# Mutating a minibinder against a DUF4157 domain-containing protein

The target was a DUF4157 domain-containing protein from Synechococcaceae.

Target sequence: MRFSRSIRFAVLLAALLGFGLQASPARAERLKSIALLAGLLRRAGTETLVARDCPKQLMGAFVFARNAVVLCANNLKDDPERVWETLAHESAHVMQHCRRQPIFERDRLGLDFLLASHQSPELFKAVAQYHPSQHRTEIEARIVQGLPAEEVMNLFRRSCADRLL

Starting binder sequence: DDDDVANTPFYQLFGGEATEDILQLLRFVVQRAREIADMDISKEEKRKLFEELRPRVEILKEAGVHMDFSDGGNTEDFQEMKTFLNN

In silico complex, binder last:
């Protein structure tokens, strides 16, 4: 009996999580989300690169001219929540790249940013470091990184639909 | 020897290493800007050194490089560095 590649990968991952360690359900769920979003990015033709020598405090980057995401593994470490947050953030830039225009309507953007900045004063400072022409771009990515994983992936599928065919 | 974090199973889900020249330029520029921010010199002297770096920052901006920094490390010098790089 032959297993598909997807089935074999899922069986191997499940065995590793249950064999020698009691991995938390939250860790397993986050690892699955990371794998699914990474797969969508690659299907859309986005390069997904790993750097192990990023300068201190650089978590990731997006290179618009190259359609390339960089993850700074040396700074993200083995922390699925930090990896997910950074990947979701960069996926918003990929959505902007796919659309050649903003992801969200302007009025929703203002409300969502105000709510997020109330919960995290550092969010406001983080956006303010950019040139004003880039504020909408960064605000959108900050909103996306906080969405439920399924919502991020559905938004990505809609935003990059032409590249997923 | 490497920290093996980049070789953990879930980083294997991504593509290859970031070795392109635009990514090498990014690394150099951010590292140099970090060095300047950490220097024990006046704010005005730091600004002069940042201005020497600006032509390379403009190359990154032309490539559409968008840098995502951690929200921590909030010294005034570090905030000025991030503003210089991203503005």
């Amino acid at each position: 009996m032959r297993f598909s590649r997807s089935i074999r990968f899922a069986v191997l991952l499940a065995a590793l999580l249950g064999f020698g360690l009691q991995a938390s359900p939250a860790r397993a769920e986050r690892l699955k989300s990371i794998a699914l979003l990474a797969g969508l990015l690659r299907r859309a033709g986005t390069e997904t690169l790993v750097a192990r020598d990023c300068p201190k405090q650089l978590m990731g980057a997006f290179v618009f001219a190259r359609n390339a995401v960089v993850l700074c593994a040396n700074n993200l470490k083995d922390d699925p929540e930090r990896v997910w947050e950074t990947l979701a953030h960069e996926s918003a830039h990929v959505m902007q790249h796919c659309r050649r225009q903003p992801i969200f309507e302007r009025d929703r953007l203002g409300l969502d940013f105000l709510l997020a900045s109330h919960q995290s004063p550092e969010l406001f400072k983080a956006v303010a470091q950019y040139h004003p022409s880039q504020h909408r771009t960064e605000i959108e990515a900050r909103i996306v990184q906080g969405l439920p994983a399924e919502e991020v992936m559905n938004l990505f599928r809609r935003s990059c639909a032409d590249r997923l065919l | 020897d490497d920290d093996d974090v980049a070789n953990t199973p879930f980083y294997q889900l991504f593509g290859g290493e970031a070795t392109e020249d635009i990514l090498q330029l990014l690394r150099f520029v951010v590292q140099r800007a970090r060095e300047i921010a950490d220097m024990d010199i006046s704010k005005e002297e730091k600004r002069k050194l940042f201005e020497e770096l600006r032509p390379r920052v403009e190359i990154l901006k032309e490539a559409g490089v968008h840098m995502d920094f951690s929200d921590g490390g909030n010294t005034e010098d570090f905030q000025e560095m991030k503003t210089f790089l991203n503005n």

All structures and binding effects described here were computed, and none was tested experimentally.

## 1. R34N

The R34N mutant was predicted to bind much more tightly than the starting binder and became the working design. In binder helix 3, R34 had hydrogen-bonded to target Q57 but placed a positive charge beside target K56. Asparagine instead rested against K56 and hydrogen-bonded to its backbone. Relief of charge repulsion probably contributed to the gain.

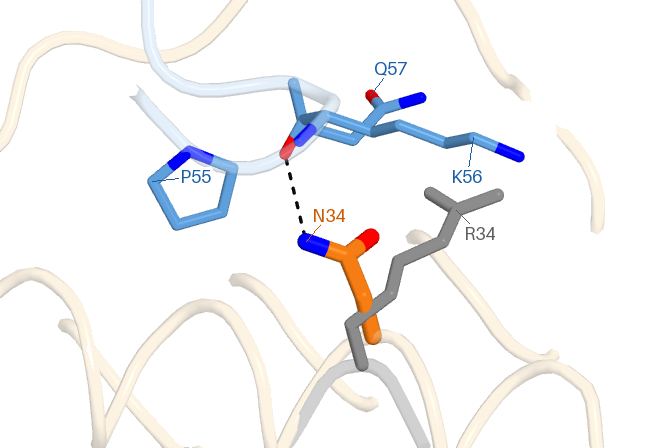
R34N is shown near target P55, K56 and Q57, with the old side chain gray, the new one orange and target residues blue. The close-ups each come from a single predicted structure, whose polar contacts are dashed; the text goes by what most predictions agree on, which may be fewer bonds.

## 2. L23F+R27F+F78D

With L23F+R27F+F78D, predicted binding tightened, and this mutant became the working design. In helix 3, F23 reached beyond target V70 to L49 and V63, while F27 traded a salt bridge with target D53 for packing across A51, D53, C54, P55 and L58. In helix 5, binder D78 hydrogen-bonded to target Q57, where phenylalanine had packed. Broader coverage of nonpolar surface plausibly helped, although no mutation was tested alone.

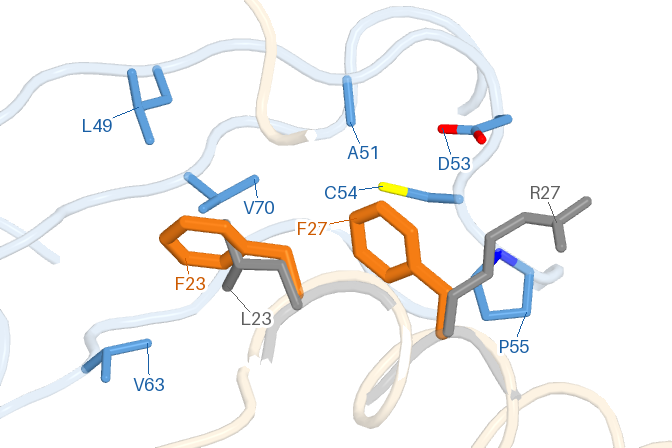
R27F and L23F are shown with target L49, A51, D53, P55, V63 and V70.

## 3. D4T+E20K+M81I

D4T+E20K+M81I was predicted to bind more weakly than the working design and was dropped. Binder loop residue E20 had formed a salt bridge with target R66, whereas lysine, sharing arginine's charge, hardly reached it. Neither T4 in helix 1 nor I81 in helix 5 made lasting target contact. The broken salt bridge was a likely cause, though binder N34 and K82 also lost hydrogen bonds to target Q57.

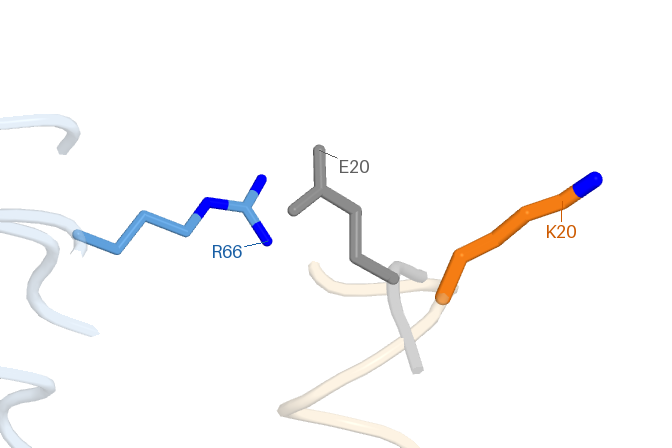
E20K is shown beside target R66.

## 4. V65I

V65I left predicted binding essentially unchanged, so the working design kept valine. Both side chains, on the binder's strand, lay against target V63. Isoleucine's extra carbon found no new partner.

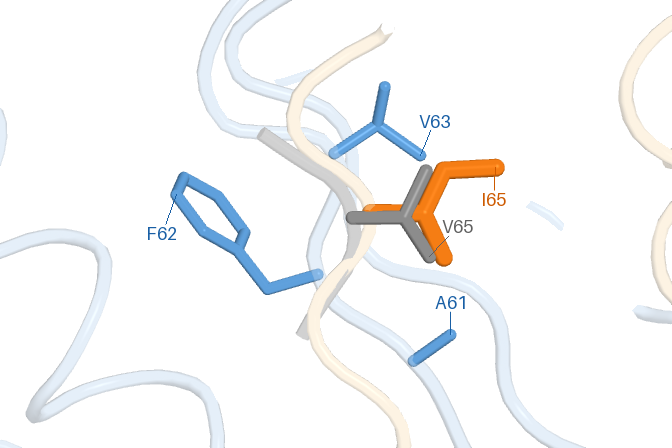
V65I is shown with target A61, F62 and V63.

## 5. V30E+S70Y+Q79Y

The V30E+S70Y+Q79Y mutant was predicted to bind far more weakly and was set aside. E30 in helix 3 still met target P55, loop residue Y70 kept serine's contacts with target Q57 and M59, and position 79 in helix 5 remained peripheral. Binder N34 lost its hydrogen bond to the target K56 backbone. A carboxylate against nonpolar proline may have been costly, but these contacts did not fully explain so large a loss.

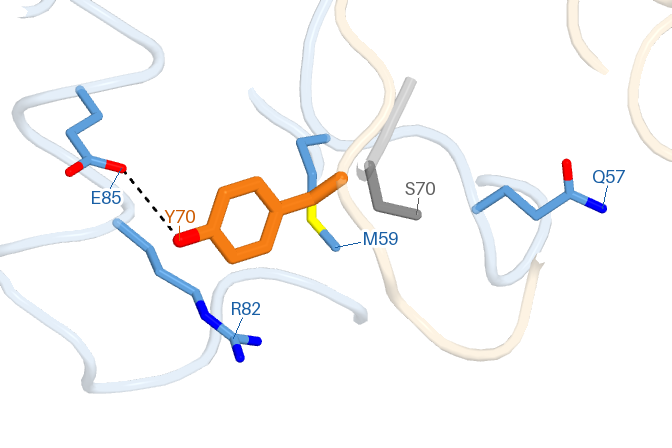
S70Y is shown with target Q57, M59, R82 and E85.

## 6. D3Y+N34E+M67H

D3Y+N34E+M67H was predicted to bind about as tightly as the working design, which was retained. Binder E34 lay along target P55, K56 and Q57, hydrogen-bonding to the backbone of the latter two. Strand residue H67 added packing against target L58, and Y3 in helix 1 stayed off the interface. The loss of a salt bridge between binder D38 and target K56 may have offset the additions.

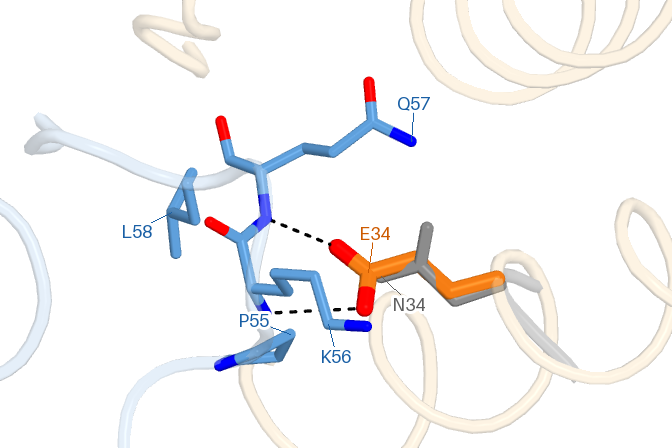
N34E is shown with target P55, K56, Q57 and L58.

## 7. F14L

F14L made little difference to predicted binding and was not kept. This binder loop phenylalanine had nestled among target A38, T48, V50, L71 and L87. Leucine retained the V50 contact and gained a hydrogen bond from its backbone to target R42, while binder G15 lost its backbone pairing with target T48. The contacts left unclear why so much packing could be spared.

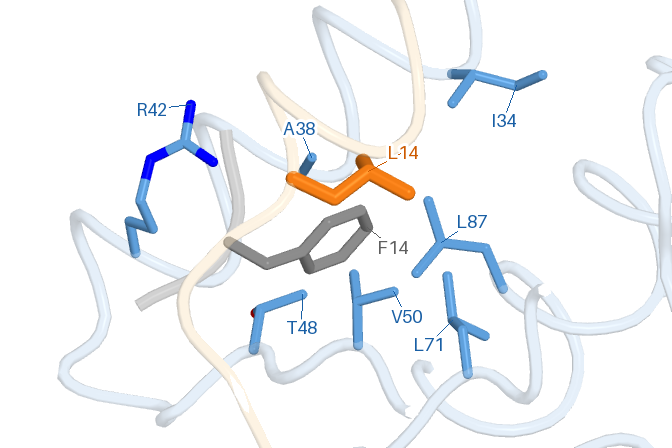
F14L is shown among target A38, R42, T48, V50, L71 and L87.

## 8. A63I+M67V+K82F

For A63I+M67V+K82F, the prediction was weaker binding, so the working design stood. I63 in helix 4 and V67 on the strand gained nonpolar contacts with target V63 and L58, respectively. However, F82 in helix 5 could not reproduce lysine's hydrogen bond to target Q57, and binder D71 lost its salt bridge with target R142. The added packing apparently did not repay these polar losses.

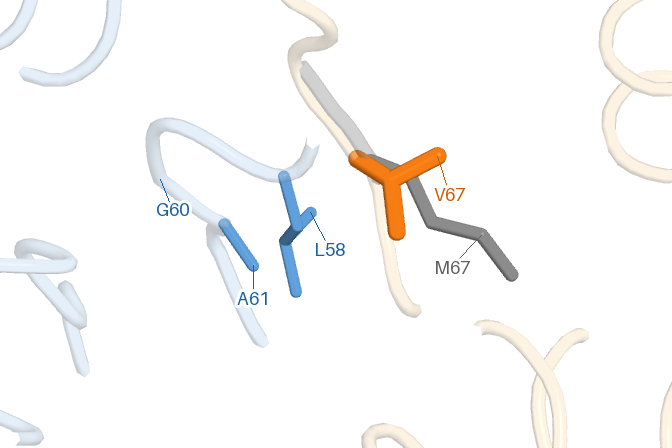
M67V is shown with target L58, G60 and A61.

## 9. D3E+D4Q+K82N

D3E+D4Q+K82N was predicted to bind more weakly and was discarded. Binder positions 3 and 4 made no persistent target contact before or after. The shorter N82 lost lysine's hydrogen bond to target Q57 and only grazed Q129. The links from binder N34 to target Q57 and from binder D71 to target R142 also disappeared, suggesting that lost polar contacts again mattered.

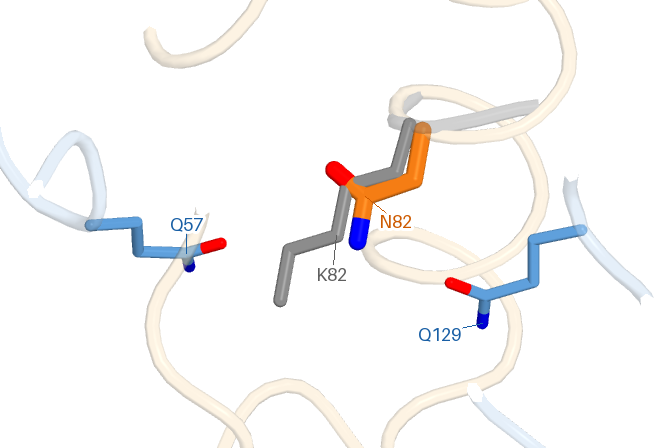
K82N is shown with target Q57 and Q129.

## 10. L13Y+N34D+M67G

L13Y+N34D+M67G sharply weakened predicted binding and was not carried forward. Y13 in helix 2 kept leucine's contacts with target A35 and R42. Binder D34 formed a salt bridge with target K56 but gave up asparagine's hydrogen bonds, and binder D38 lost its own bridge to K56. G67 preserved the backbone hydrogen bond to target Y130, yet neighboring H66 lost its bond to target E138. Glycine may have loosened the strand, though its effect was not isolated.

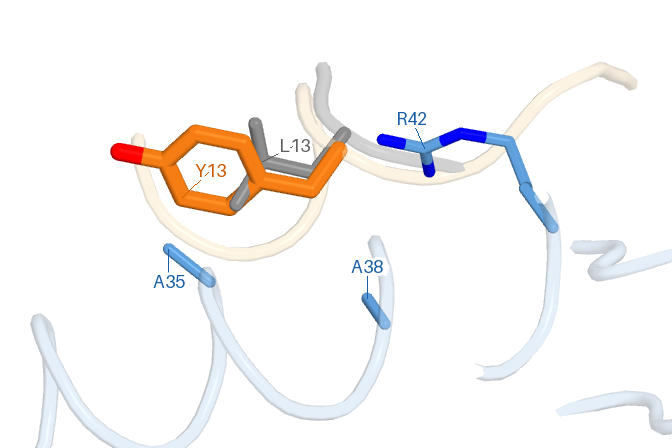
L13Y is shown with target A35, A38 and R42.

## 11. F69Y+D71M+N87S

The F69Y+D71M+N87S mutant was predicted to bind more weakly, leaving the working design in place. On the strand, Y69 packed against target Q57 and L58 as phenylalanine had. Loop residue M71 exchanged the salt bridge with target R142 for contact with E122 and L123. At the binder's C-terminus, S87 lost the hydrogen bonds to the backbone of target Q129 and H131. Either loss could have contributed, as could the broken hydrogen bond between binder H66 and target E138.

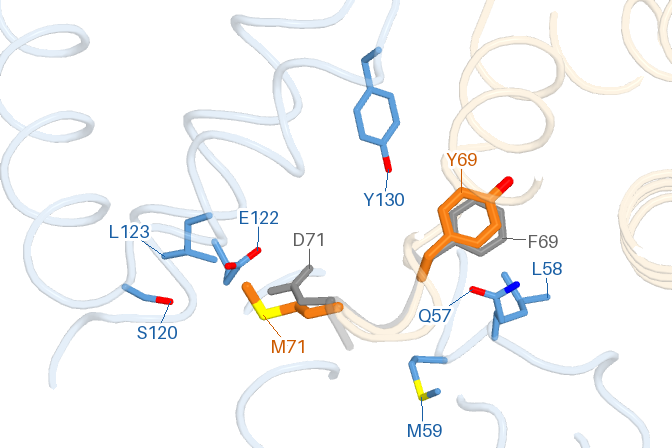
F69Y and D71M are shown with target Q57, L58, E122 and L123.

## 12. F10I+N34E+D78L

F10I+N34E+D78L was predicted to bind more tightly and became the working design. I10 in helix 2 kept contact with target L31, I34 and V83 and added P80, while binder F14 gained target I34 and V83. Binder E34 lay along target P55 to Q57, and L78 replaced a hydrogen bond to Q57 with packing. Since N34E had also appeared in the neutral mutant 6, a better nonpolar fit at positions 10 or 78 was a plausible but unproven explanation.

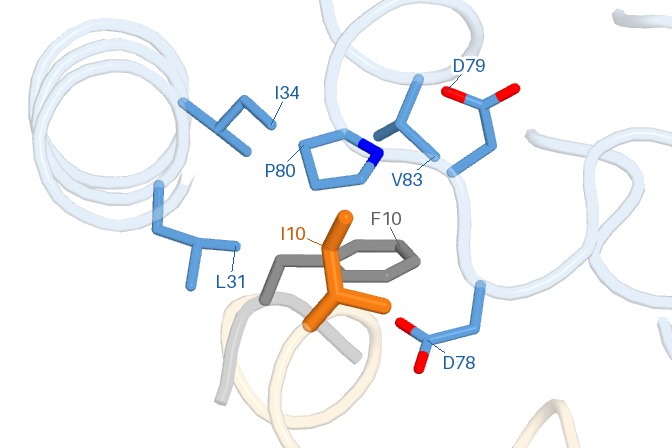
F10I is shown with target L31, I34, P80 and V83.

## 13. G16M+A18L+V30Y

With G16M+A18L+V30Y, the binder was predicted to bind much more weakly, and the mutations were dropped. Binder loop residues G16 and A18 had both formed backbone hydrogen bonds with target V50. M16 instead leaned on target R52, L18 left the interface, and binder G15 took up pairing with V50. Y30 still touched target P55, but binder E34 no longer did. Bulkier side chains probably displaced the loop and may also have disturbed helix 3.

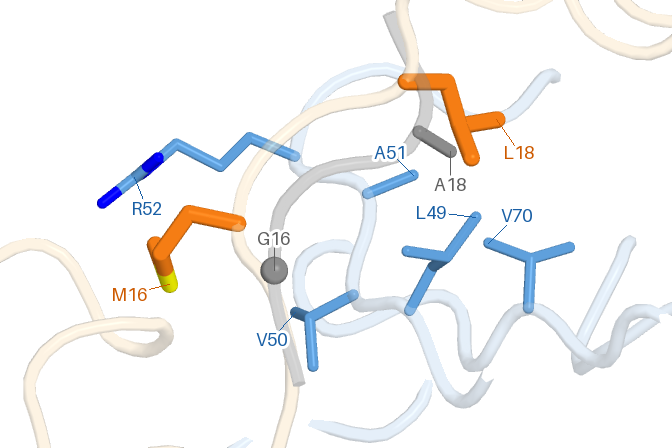
A18L and G16M are shown with target L49, V50, A51, R52 and V70.

## 14. F14T+D68G+D71N

F14T+D68G+D71N gave weaker predicted binding and was not adopted. Small, polar T14 reached only target T48 and V50, vacating most of the nonpolar patch. Strand residue G68 kept its backbone pairing with target M59 and G60 and removed a negative charge near target E90, but lost packing against G60 and H89. Neutral N71 could not form the salt bridge with target R142. Because F14L had been tolerated, the lost ring could not simply be assumed responsible.

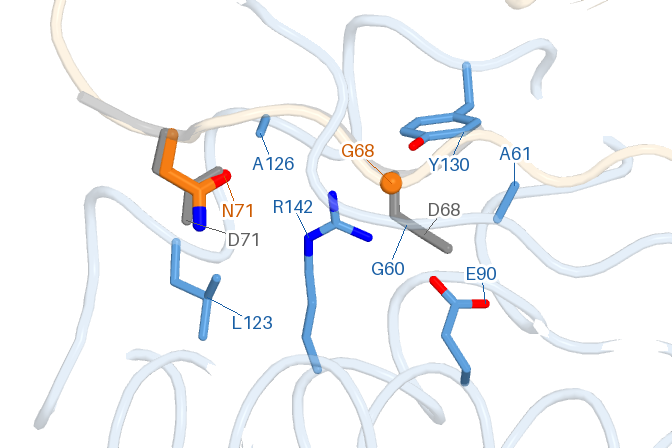
D68G and D71N are shown with target G60, E90, L123, A126 and R142.

## 15. D2Q

After D2Q, predicted binding was about the same, and the working design kept aspartate. Near the binder's N-terminus, D2 had only brushed target R52, and glutamine found no stable partner, so there was apparently little to gain or lose.

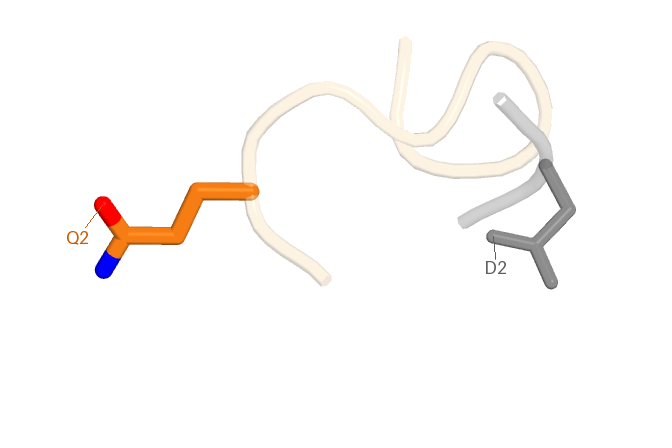
D2Q is shown with the old binder laid onto the new pose and no target residue close enough to draw.

## 16. Y11H+V30F+L78Y

Y11H+V30F+L78Y was predicted to bind far more weakly and was not kept. Y11 in helix 2 had packed against target V50, A73, K77 and V83 and hydrogen-bonded to the K77 backbone. Histidine scarcely engaged the target, and binder V5 and A6 shifted to different partners. F30 extended from target P55 to Q57 and L58, while Y78 stayed against Q57. Losing the tyrosine anchor was a reasonable explanation, though added bulk at position 30 could also have contributed.

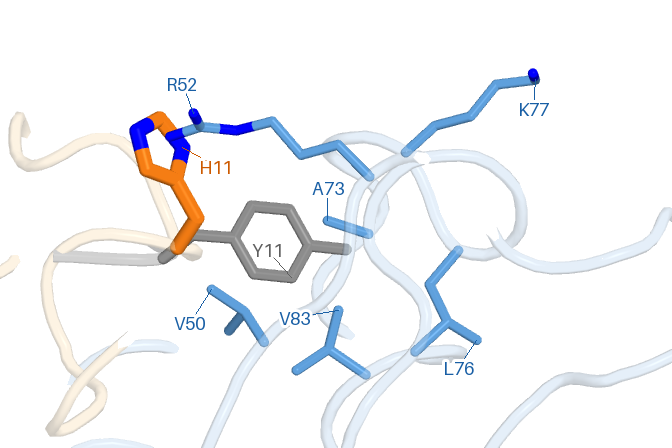
Y11H is shown with target V50, R52, A73, K77 and V83.

## The final design and what the target favored

Mutant 12 was the best design overall. It differed from the starting binder by F10I+L23F+R27F+R34E+F78L and was predicted to bind much more tightly.

Final binder sequence: DDDDVANTPIYQLFGGEATEDIFQLLFFVVQRAEEIADMDISKEEKRKLFEELRPRVEILKEAGVHMDFSDGGNTEDLQEMKTFLNN

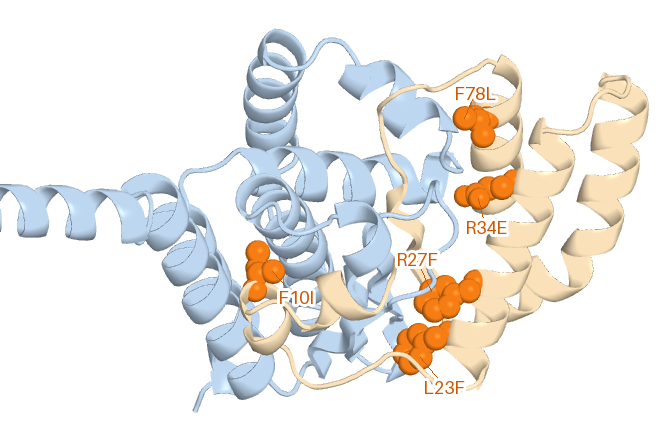
The final complex is shown with the target pale blue, the binder pale orange and side chains that differ from the start as orange spheres.

The predictions favored nonpolar coverage of the target: binder I10 and Y11 around target V83, F23 against target L49, V63 and V70, and F27 beside target P55 and L58. Binder position 14 accepted phenylalanine or leucine, and position 65 valine or isoleucine. Backbone pairing also carried the modeled interface, through small residues at binder 16 and 18 against target V50 and through the binder strand along target M59 to F62.

The clearest single preference was to avoid arginine at binder 34, beside target K56. Asparagine or glutamate, hydrogen-bonded to the target backbone, suited that site. The predictions also favored keeping binder E20 and D71 opposite target R66 and R142, and binder K82 within hydrogen-bonding reach of target Q57.

Changes to avoid in the binder included bulk at 16 and 18, histidine at 11, aspartate at 34, glycine at 67, and a charged or aromatic replacement for V30. Each accompanied a large predicted loss, but only alongside other mutations, so its individual cost remained uncertain.